# Recognizing a helix and a loop on Protein-L-isoaspartate O-methyltransferase

An aromatic phenylalanine on a helix, with acidic aspartates close by, gives this site its character. Near it runs a loop that places a lysine between two asparagines. The target is an alphaproteobacterial Protein-L-isoaspartate O-methyltransferase, an enzyme of a family that repairs damaged aspartyl residues in proteins.

Target sequence: MDYDFQRKNMVDCQLKPNKVVDEKIIEAFLNVPREIFVNKNKISQSYIDDTLNLNKNRYLINPMIIAKMIQALNIKENHTILTLGSGIGYTSIILSHLCNTVIGIESIKSFYDFSSDILAQLDVNNVVIIKEKIENGYPDQQPYDSIIIEGGVNKVPLEILNQLSENGSLVAIEIDKNNIGKAVLYNNHKSGLIKNYLFDAYIPLFDGFKNKVLFEL

Starting nanobody sequence: EVQLLESGGGLVQAGDSLRLSCAASGRTFSRAAMGWFRQAPGKEREFVAAIRGISGSTYYADSVKGRFTISRDNAKNTVYLQMNSLKPEDTAIYYCAADGGIVELDLDPEDSYDYWGQGTQVTVSS

A model of the two together, with the target as the first chain:
């Protein structure tokens, strides 16, 4: 199986046609072997244009969706980025090519352990994964220039938004009561918090962000 | 040539302890995940325990949690399974397994492992 060829096809056929055009982002996706994040029994599906199911109600996000979310953040090399629900570390390692520091929060032990091993195997030195609850963000190291939530939420909590630096940005997929998903961008301007629609996208809700009150009309 | 050689099996009474060893040769497995599986007569082979190479994190089947402990000694290229409070239900052939150096997300499927030992018999009498 020629995964270098499949990775180039993912960029050319999934990312670029969907307006992922930032050359540093494209280079990052070309440099990170998505197949090492997939179990052997599903490895042939590594580069499909879809979200892959991981165990424990967790997912490896569709490459086009995560690439568009990353591009919307307008990341700079000196930025510090928080990822919530970092999972197996794929997005964190993509981000590591674009910024100064990535802090990832993962609550599931097996994913935290896997990401620790893969970071060591790939010699990635600017990513730190921390085993903690996802829903609180990570106030100990705030503020963040960018925050990305790697799964669906009903609404981004204000406590997480308050961890953004001035002019910082947060991207998430918000899922409404009818299971309709939209990618949204929050910007922390001096004049206030601004929310913008980006594109339609669906990722299942994180367990940590589920609430029966949020499910009511 | 890669070989995994299990030892330490035997016949014991319920409540006893045993320690299984798996000596690996032919390559270094210090960064590889290693695990133990077992097969009781007439049953499918099932996951028992695993340990990651780099992080050293451990995983156990629910049926053995709190009673079994997996550990490794990288200097000796050996993995161990300490089995305490043995029950007749633990009777099985125990197999050592190792991955080929690619980090695997799930360590309980058999197809996560590239190398297998021949097994050692553990028999627990009532």
């Amino acid at each position: 199986m020629d995964y270098d060829f499949q990775r180039k096809n993912m960029v050319d056929c999934q990312l670029k046609p969907n307006k992922v055009v930032d050359e540093k982002i494209i280079e990052a996706f070309l440099n990170v072997p998505r197949e090492i994040f997939v179990n052997k029994n599903k490895i042939s599906q590594s580069y499909i244009d879809d979200t892959l199911n991981l165990n424990k109600n967790r997912y490896l996000i569709n490459p086009m969706i995560i690439a568009k979310m990353i591009q919307a953040l307008n990341i700079k090399e000196n930025h510090t980025i928080l990822t919530l629900g970092s999972g197996i570390g794929y997005t964190s390692i993509i981000l590591s090519h674009l910024c100064n520091t990535v802090i990832g929060i993962e609550s599931i032990k097996s994913f935290y352990d896997f990401s620790s091993d893969i970071l060591a195997q790939l010699d990635v030195n600017n990513v730190v994964i921390i085993k903690e609850k996802i829903e609180n963000g990570y106030p100990d190291q705030q503020p963040y220039d960018s925050i990305i939530i790697e799964g669906g939420v009903n609404k981004v909590p204000l406590e997480i938004l308050n961890q953004l630096s001035e002019n910082g940005s947060l991207v998430a997929i918000e899922i409404d009561k009818n299971n309709i998903g939209k990618a949204v961008l929050y910007n922390n301007h001096k004049s206030g918090l601004i929310k913008n629609y980006l594109f339609d996208a669906y990722i299942p809700l994180f367990d940590g962000f589920k609430n029966k009150v949020l499910f009511e009309l | 040539e890669v070989q995994l050689l299990e030892s330490g099996g035997g016949l014991v009474q319920a409540g006893d302890s045993l320690r299984l060893s798996c000596a690996a040769s032919g390559r270094t497995f210090s960064r590889a995940a290693m695990g133990w599986f077992r097969q009781a007569p007439g049953k499918e082979r099932e996951f028992v325990a695993a340990i990651r190479g780099i992080s050293g994190s451990t995983y156990y089947a629910d049926s053995v949690k709190g009673r079994f402990t997996i550990s490794r000694d990288n200097a000796k290229n050996t993995v161990y399974l300490q089995m305490n409070s043995l029950k007749p239900e633990d009777t099985a052939i125990y197999y050592c397994a190792a991955d080929g150096g690619i980090v695997e997300l799930d360590l309980d499927p058999e197809d996560s492992y590239d190398y297998w030992g021949q097994g050692t018999q553990v028999t627990v009498s009532s």

The phenylalanine is target Phe114, flanked by Asp113 and Asp117; the loop lysine is target Lys40. Binder numbering runs sequentially along the chain, not by an antibody scheme. Every structure and binding outcome here is computed, and only experiments could confirm it. Each candidate edits the reference, the best design so far, and replaces it only if predicted to bind better. The starting nanobody has no dependable modelled placement on the target.

## Ser57Thr

Binding is evaluated computationally for Ser57Thr, in CDR2, which is predicted to hurt binding. The reference stays as it was. Neither serine nor threonine has a reliably modelled contact, so the contacts leave the result unexplained. The edit keeps the hydroxyl and adds a little bulk.

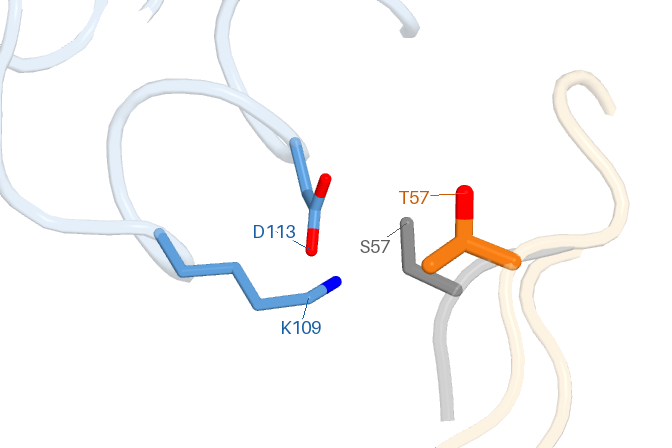
Close-up of Ser57Thr, with the old side chain gray, the new one orange, and target residues Lys109 and Asp113 blue. Only one of the repeated predictions is pictured each time, with dashes for its possible hydrogen bonds; only those that persist from model to model count as bonds in the text.

## Asp111Glu

For Asp111Glu, in CDR3, the predicted binding call is unchanged relative to the reference, which is retained. Aspartate has no trustworthy contact to compare; glutamate comes only lightly against target Lys40. Both side chains are acidic, which may be why the longer one makes little difference.

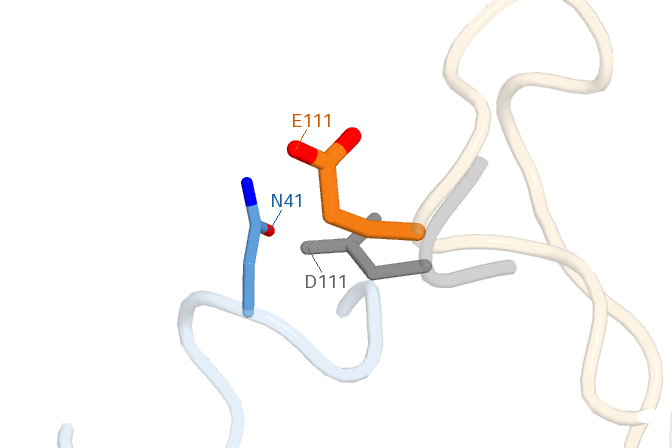
Close-up of Asp111Glu beside target residue Asn41.

## Arg31Lys

The Arg31Lys variant of the binder, edited in CDR1, is predicted to keep its affinity, and the reference stands. No contact is modelled reliably for either residue. The shared positive charge may account for the similarity, but the structures cannot test that.

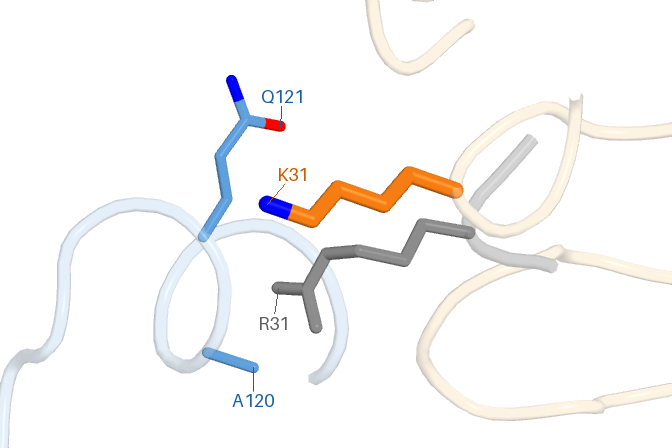
Close-up of Arg31Lys near target residues Ala120 and Gln121.

## Leu105Thr

The binder is changed by Leu105Thr, in CDR3. What follows for binding is a predicted impairment, and the edit is dropped. Contacts are unresolved before and after. Threonine is smaller and more polar than leucine, so a loss of nonpolar surface may contribute.

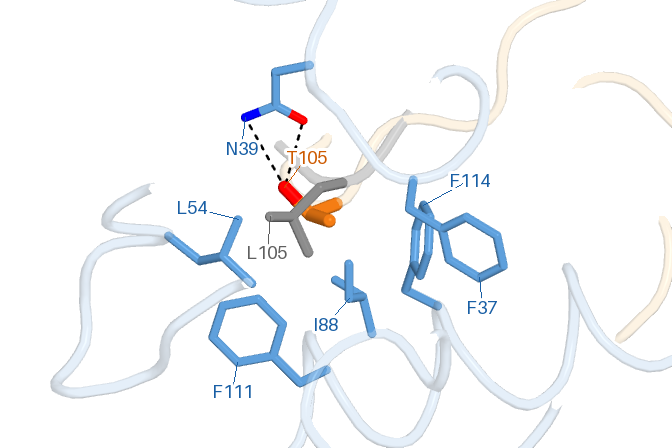
Close-up of Leu105Thr among target residues Phe37, Leu54, Ile88, Phe111 and Phe114.

## Ser57Ala/Glu104Arg

Against the target, Ser57Ala/Glu104Arg is predicted to make for a better binder. Both edits, one in CDR2 and one in CDR3, carry forward into the new reference. The earlier side chains had no dependable contacts; now Ala57 rests against target Asp113 and Arg104 lies along target Lys40. Arginine and lysine are both positive, so charge attraction does not explain the gain, and the two edits cannot be credited separately.

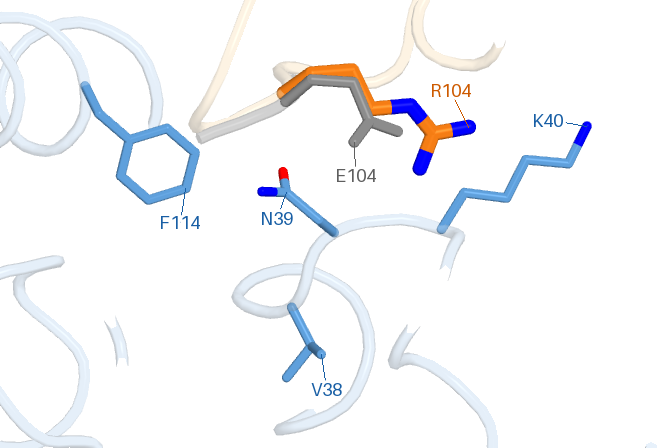
Close-up of Glu104Arg near target residues Val38, Asn39, Lys40 and Phe114.

## Arg52Pro/Ile54Tyr/Val103Ile

Binding is evaluated for Arg52Pro/Ile54Tyr/Val103Ile, which is predicted to hurt binding badly. The reference is kept. In it, Arg52 of CDR2 covers target Asp113, Phe114 and Asp117, while Ile54 reaches Asp117, Ala120 and Gln121. Val103 of CDR3 sits against Phe114, Asp117, Ile118 and Gln121. None of these contacts is reliably modelled afterwards. Proline removes a positive charge from beside two aspartates, a likely cost, though the edits are not separated.

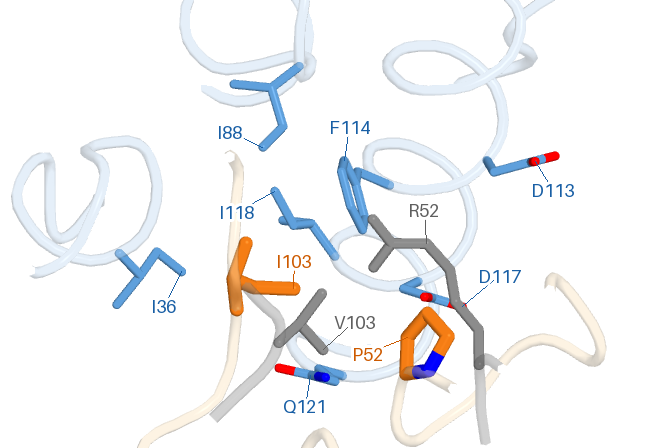
Close-up of Val103Ile and Arg52Pro near target residues Asp113, Phe114, Asp117, Ile118 and Gln121.

## Ile102Gln/Pro109Leu/Ser112Thr

For Ile102Gln/Pro109Leu/Ser112Thr, all in CDR3, the predicted binding call is greatly improved relative to the reference. All three edits are carried forward. Ile102 only grazes target Gln121; Gln102 hydrogen-bonds to it and also lies against target Ile36. Leu109 gains contact with target Asn39, while Thr112 meets Lys40 only lightly.

Elsewhere, binder Tyr59 now touches target Ser110, and the backbone of Val103 bonds to Gln121. In exchange, hydrogen bonds from Arg31 to the backbone of target Ala120 and from the Gly101 backbone to Gln121 disappear. Glutamine's polar side chain probably suits Gln121 better than isoleucine's, but the gain belongs to the set.

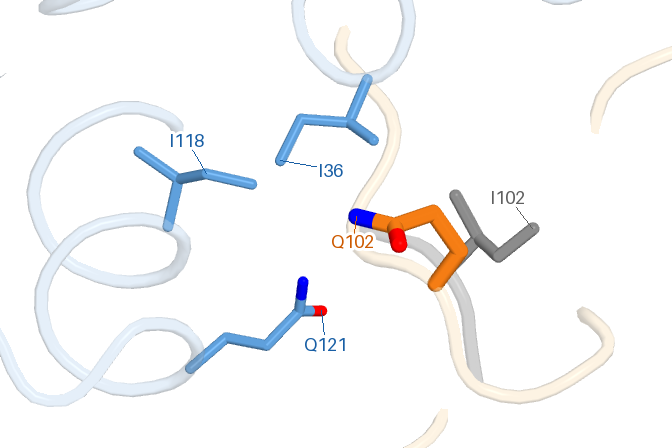
Close-up of Ile102Gln near target residues Ile36, Ile118 and Gln121.

## Arg52Lys/Arg104Val/Leu105Phe

The Arg52Lys/Arg104Val/Leu105Phe variant of the binder is predicted to lose much of its affinity, and the reference remains. Before the edits, Arg52 covers target Asp113, Phe114 and Asp117, Arg104 lies along Lys40, and Leu105 nestles against Ile88, Phe111 and Phe114. No dependable contact is left at any of the three. Phenylalanine may be too large for leucine's place, but the combination does not isolate that effect.

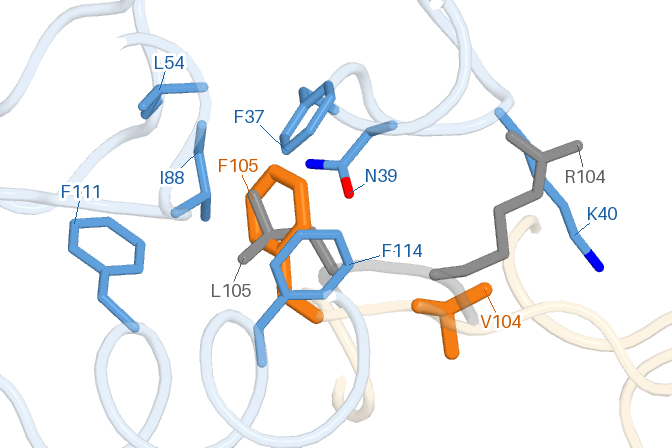
Close-up of Leu105Phe and Arg104Val near target residues Lys40, Ile88, Phe111 and Phe114.

## Ala57Arg/Val103Leu/Arg104Ser

The binder is changed by Ala57Arg/Val103Leu/Arg104Ser. What follows for binding is a large predicted impairment, so none of the edits is kept. Arg57 still touches target Asp113 and adds salt bridges to Asp113 and Asp117. Leu103 keeps valine's side-chain neighbors but loses the backbone hydrogen bond to target Gln121. Ser104 makes only faint contact with target Asn39, Lys40 and Phe114.

Nearby, Arg52 gains a salt bridge to Asp117 but leaves Asp113 and Phe114, and Ile54 leaves Asp117. New hydrogen bonds from Gln102 to the backbone of target Glu35, and from the Thr112 backbone to Lys40, do not offset the decline. Serine is probably too short to replace arginine's contact with Lys40.

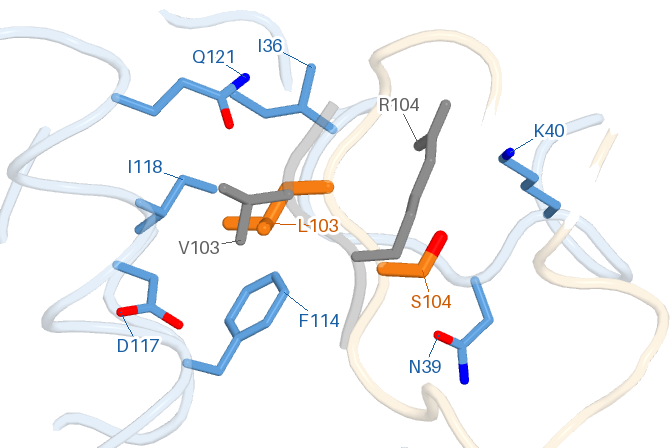
Close-up of Val103Leu and Arg104Ser near target residues Lys40, Phe114, Asp117, Ile118 and Gln121.

## Arg104Phe/Leu109Pro/Asp111Thr

Against the target, Arg104Phe/Leu109Pro/Asp111Thr is predicted to make for a much worse binder. The reference is unchanged. There, Arg104 lies along target Lys40, Leu109 rests on Asn39, and Asp111 lightly meets Lys40 and Asn41. These contacts are no longer reliably modelled. Threonine removes a negative charge near Lys40, one plausible cost among three simultaneous edits.

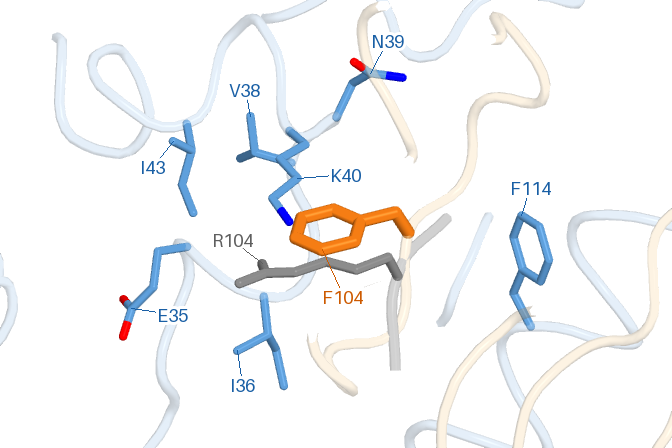
Close-up of Arg104Phe near target residues Glu35, Val38, Asn39, Lys40 and Phe114.

## Asp106Ser

Binding is evaluated for Asp106Ser, in CDR3, which is predicted to help binding. The edit joins the reference. Aspartate bonds to target Asn39 through both backbone and side chain and also presses against it. Serine keeps both kinds of hydrogen bond but not the packing. The neutral, smaller side chain may therefore be sufficient here, and as a lone edit it can be credited with the predicted gain.

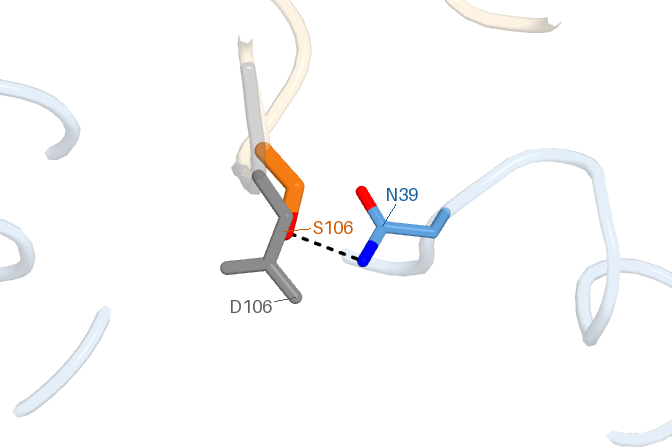
Close-up of Asp106Ser beside target residue Asn39.

## Arg104Glu/Ser106Asp/Thr112Ser

For Arg104Glu/Ser106Asp/Thr112Ser, the predicted binding call is weakened relative to the reference, which is retained. In that reference, Arg104 hydrogen-bonds to the backbone of target Glu35 and Val38 and lies along Lys40. Glu104 stays beside Lys40 and forms a salt bridge, but the two backbone contacts are lost.

Asp106 regains its packing on target Asn39 and adds a hydrogen bond to target Asn55. Ser112, like Thr112, meets Lys40 only lightly. Leu109 leaves Asn39, and the Asp111 backbone loses its bond to Lys40. The salt bridge probably does not repay the lost hydrogen bonds, though the edits remain entangled.

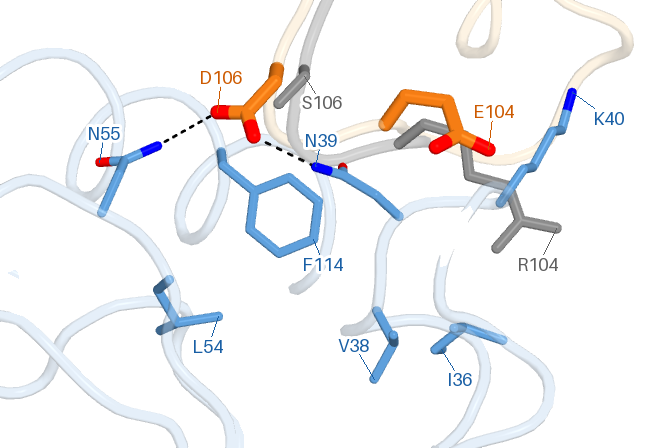
Close-up of Arg104Glu and Ser106Asp near target residues Val38, Asn39, Lys40 and Asn55.

## Arg104Met/Leu105Val

The Arg104Met/Leu105Val variant of the binder is predicted to lose much of its affinity, and neither edit is kept. Met104 still lies along target Lys40 but drops arginine's hydrogen bonds to the backbone of Glu35 and Val38. Val105 retains leucine's contacts with target Ile88, Phe111 and Phe114 and adds Phe37. The Asp111 backbone also loses its bond to Lys40. Methionine's inability to replace arginine's polar contacts is a likely factor, not an isolated one.

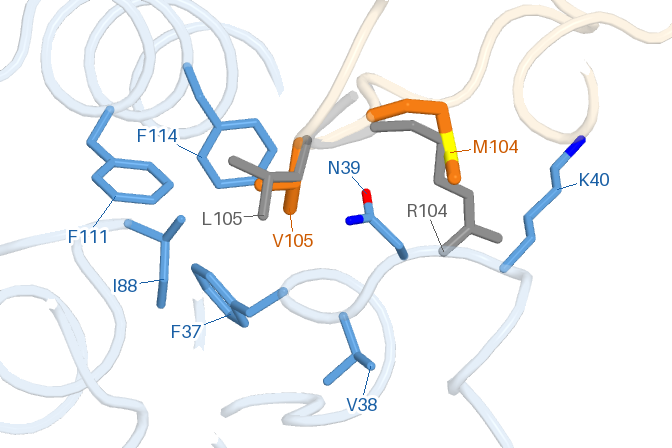
Close-up of Leu105Val and Arg104Met near target residues Val38, Lys40, Ile88, Phe111 and Phe114.

## Arg31Asn/Val103Leu/Asp111Gln

The binder is changed by Arg31Asn/Val103Leu/Asp111Gln. What follows for binding is a large predicted impairment, and the reference stands. Arg31 had only slight contact with target Ala120 and Gln121. Val103 had its nonpolar contacts around Phe114 and a backbone bond to Gln121, while Asp111 lay against Lys40 and bonded to it through its backbone. None is dependably modelled now. Glutamine lacks aspartate's negative charge, which may matter beside Lys40, but the edits cannot be told apart.

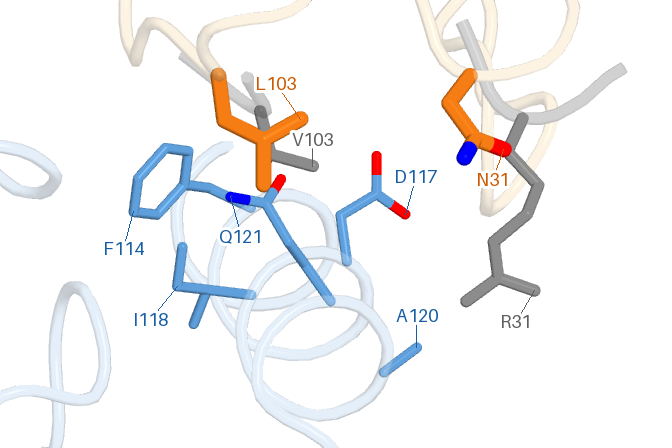
Close-up of Val103Leu and Arg31Asn near target residues Phe114, Asp117, Ile118, Ala120 and Gln121.

## The final design

The best design is the reference formed at Asp106Ser. It also carries Ser57Ala, Glu104Arg, Ile102Gln, Pro109Leu and Ser112Thr, and it is predicted to bind far better than the starting nanobody.

Final nanobody sequence: EVQLLESGGGLVQAGDSLRLSCAASGRTFSRAAMGWFRQAPGKEREFVAAIRGISGATYYADSVKGRFTISRDNAKNTVYLQMNSLKPEDTAIYYCAADGGQVRLSLDLEDTYDYWGQGTQVTVSS

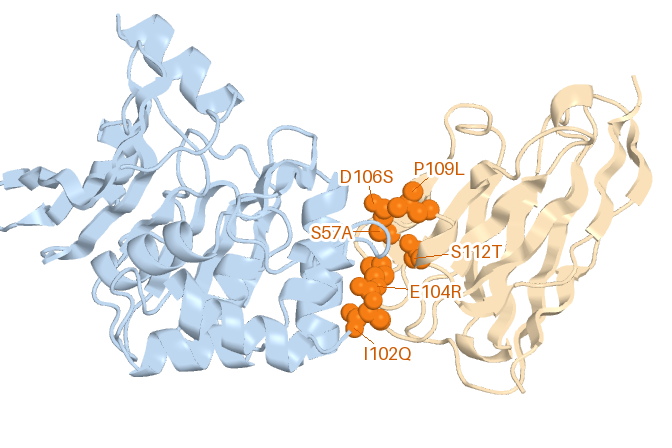
The whole final complex, with the target pale blue, the binder pale orange, and side chains that differ from the start shown as orange spheres.

## What this target wants from a binder

The predictions favor a CDR2 that meets the acidic helix. Arg52 covers target Asp113, Phe114 and Asp117, Ile54 adds nonpolar contact, and Ser55 and Tyr59 hydrogen-bond to Asp117 and Asp113. Proline and lysine at position 52 appear only in failing combinations, so arginine is favored but not proven essential. At position 57, small alanine is favored; threonine alone is predicted to weaken binding, while arginine fails in company despite its salt bridges.

In CDR3, the predictions favor nonpolar side chains of the right size at positions 103 and 105, against the surface around Phe114. Leu105 has the clearer support, since threonine alone weakens predicted binding. Valine and phenylalanine there, like isoleucine and leucine at 103, fail only alongside other edits. Polar Gln102 suits target Gln121, and Leu109 offers contact with Asn39, though their gains arrive together.

Near the loop, Arg104 is favored for its reach along Lys40 and its bonds to the backbone of Glu35 and Val38. Glutamate, serine, valine, phenylalanine and methionine all accompany losses, though never alone. Ser106 has the cleanest support, as a small polar partner for Asn39. An acidic residue at 111 appears prudent beside Lys40: glutamate is tolerated in the starting design, while threonine and glutamine occur only in weakened combinations. The main caution is against trading a well-fitted contact for a new salt bridge, because the predictions do not reward that exchange here.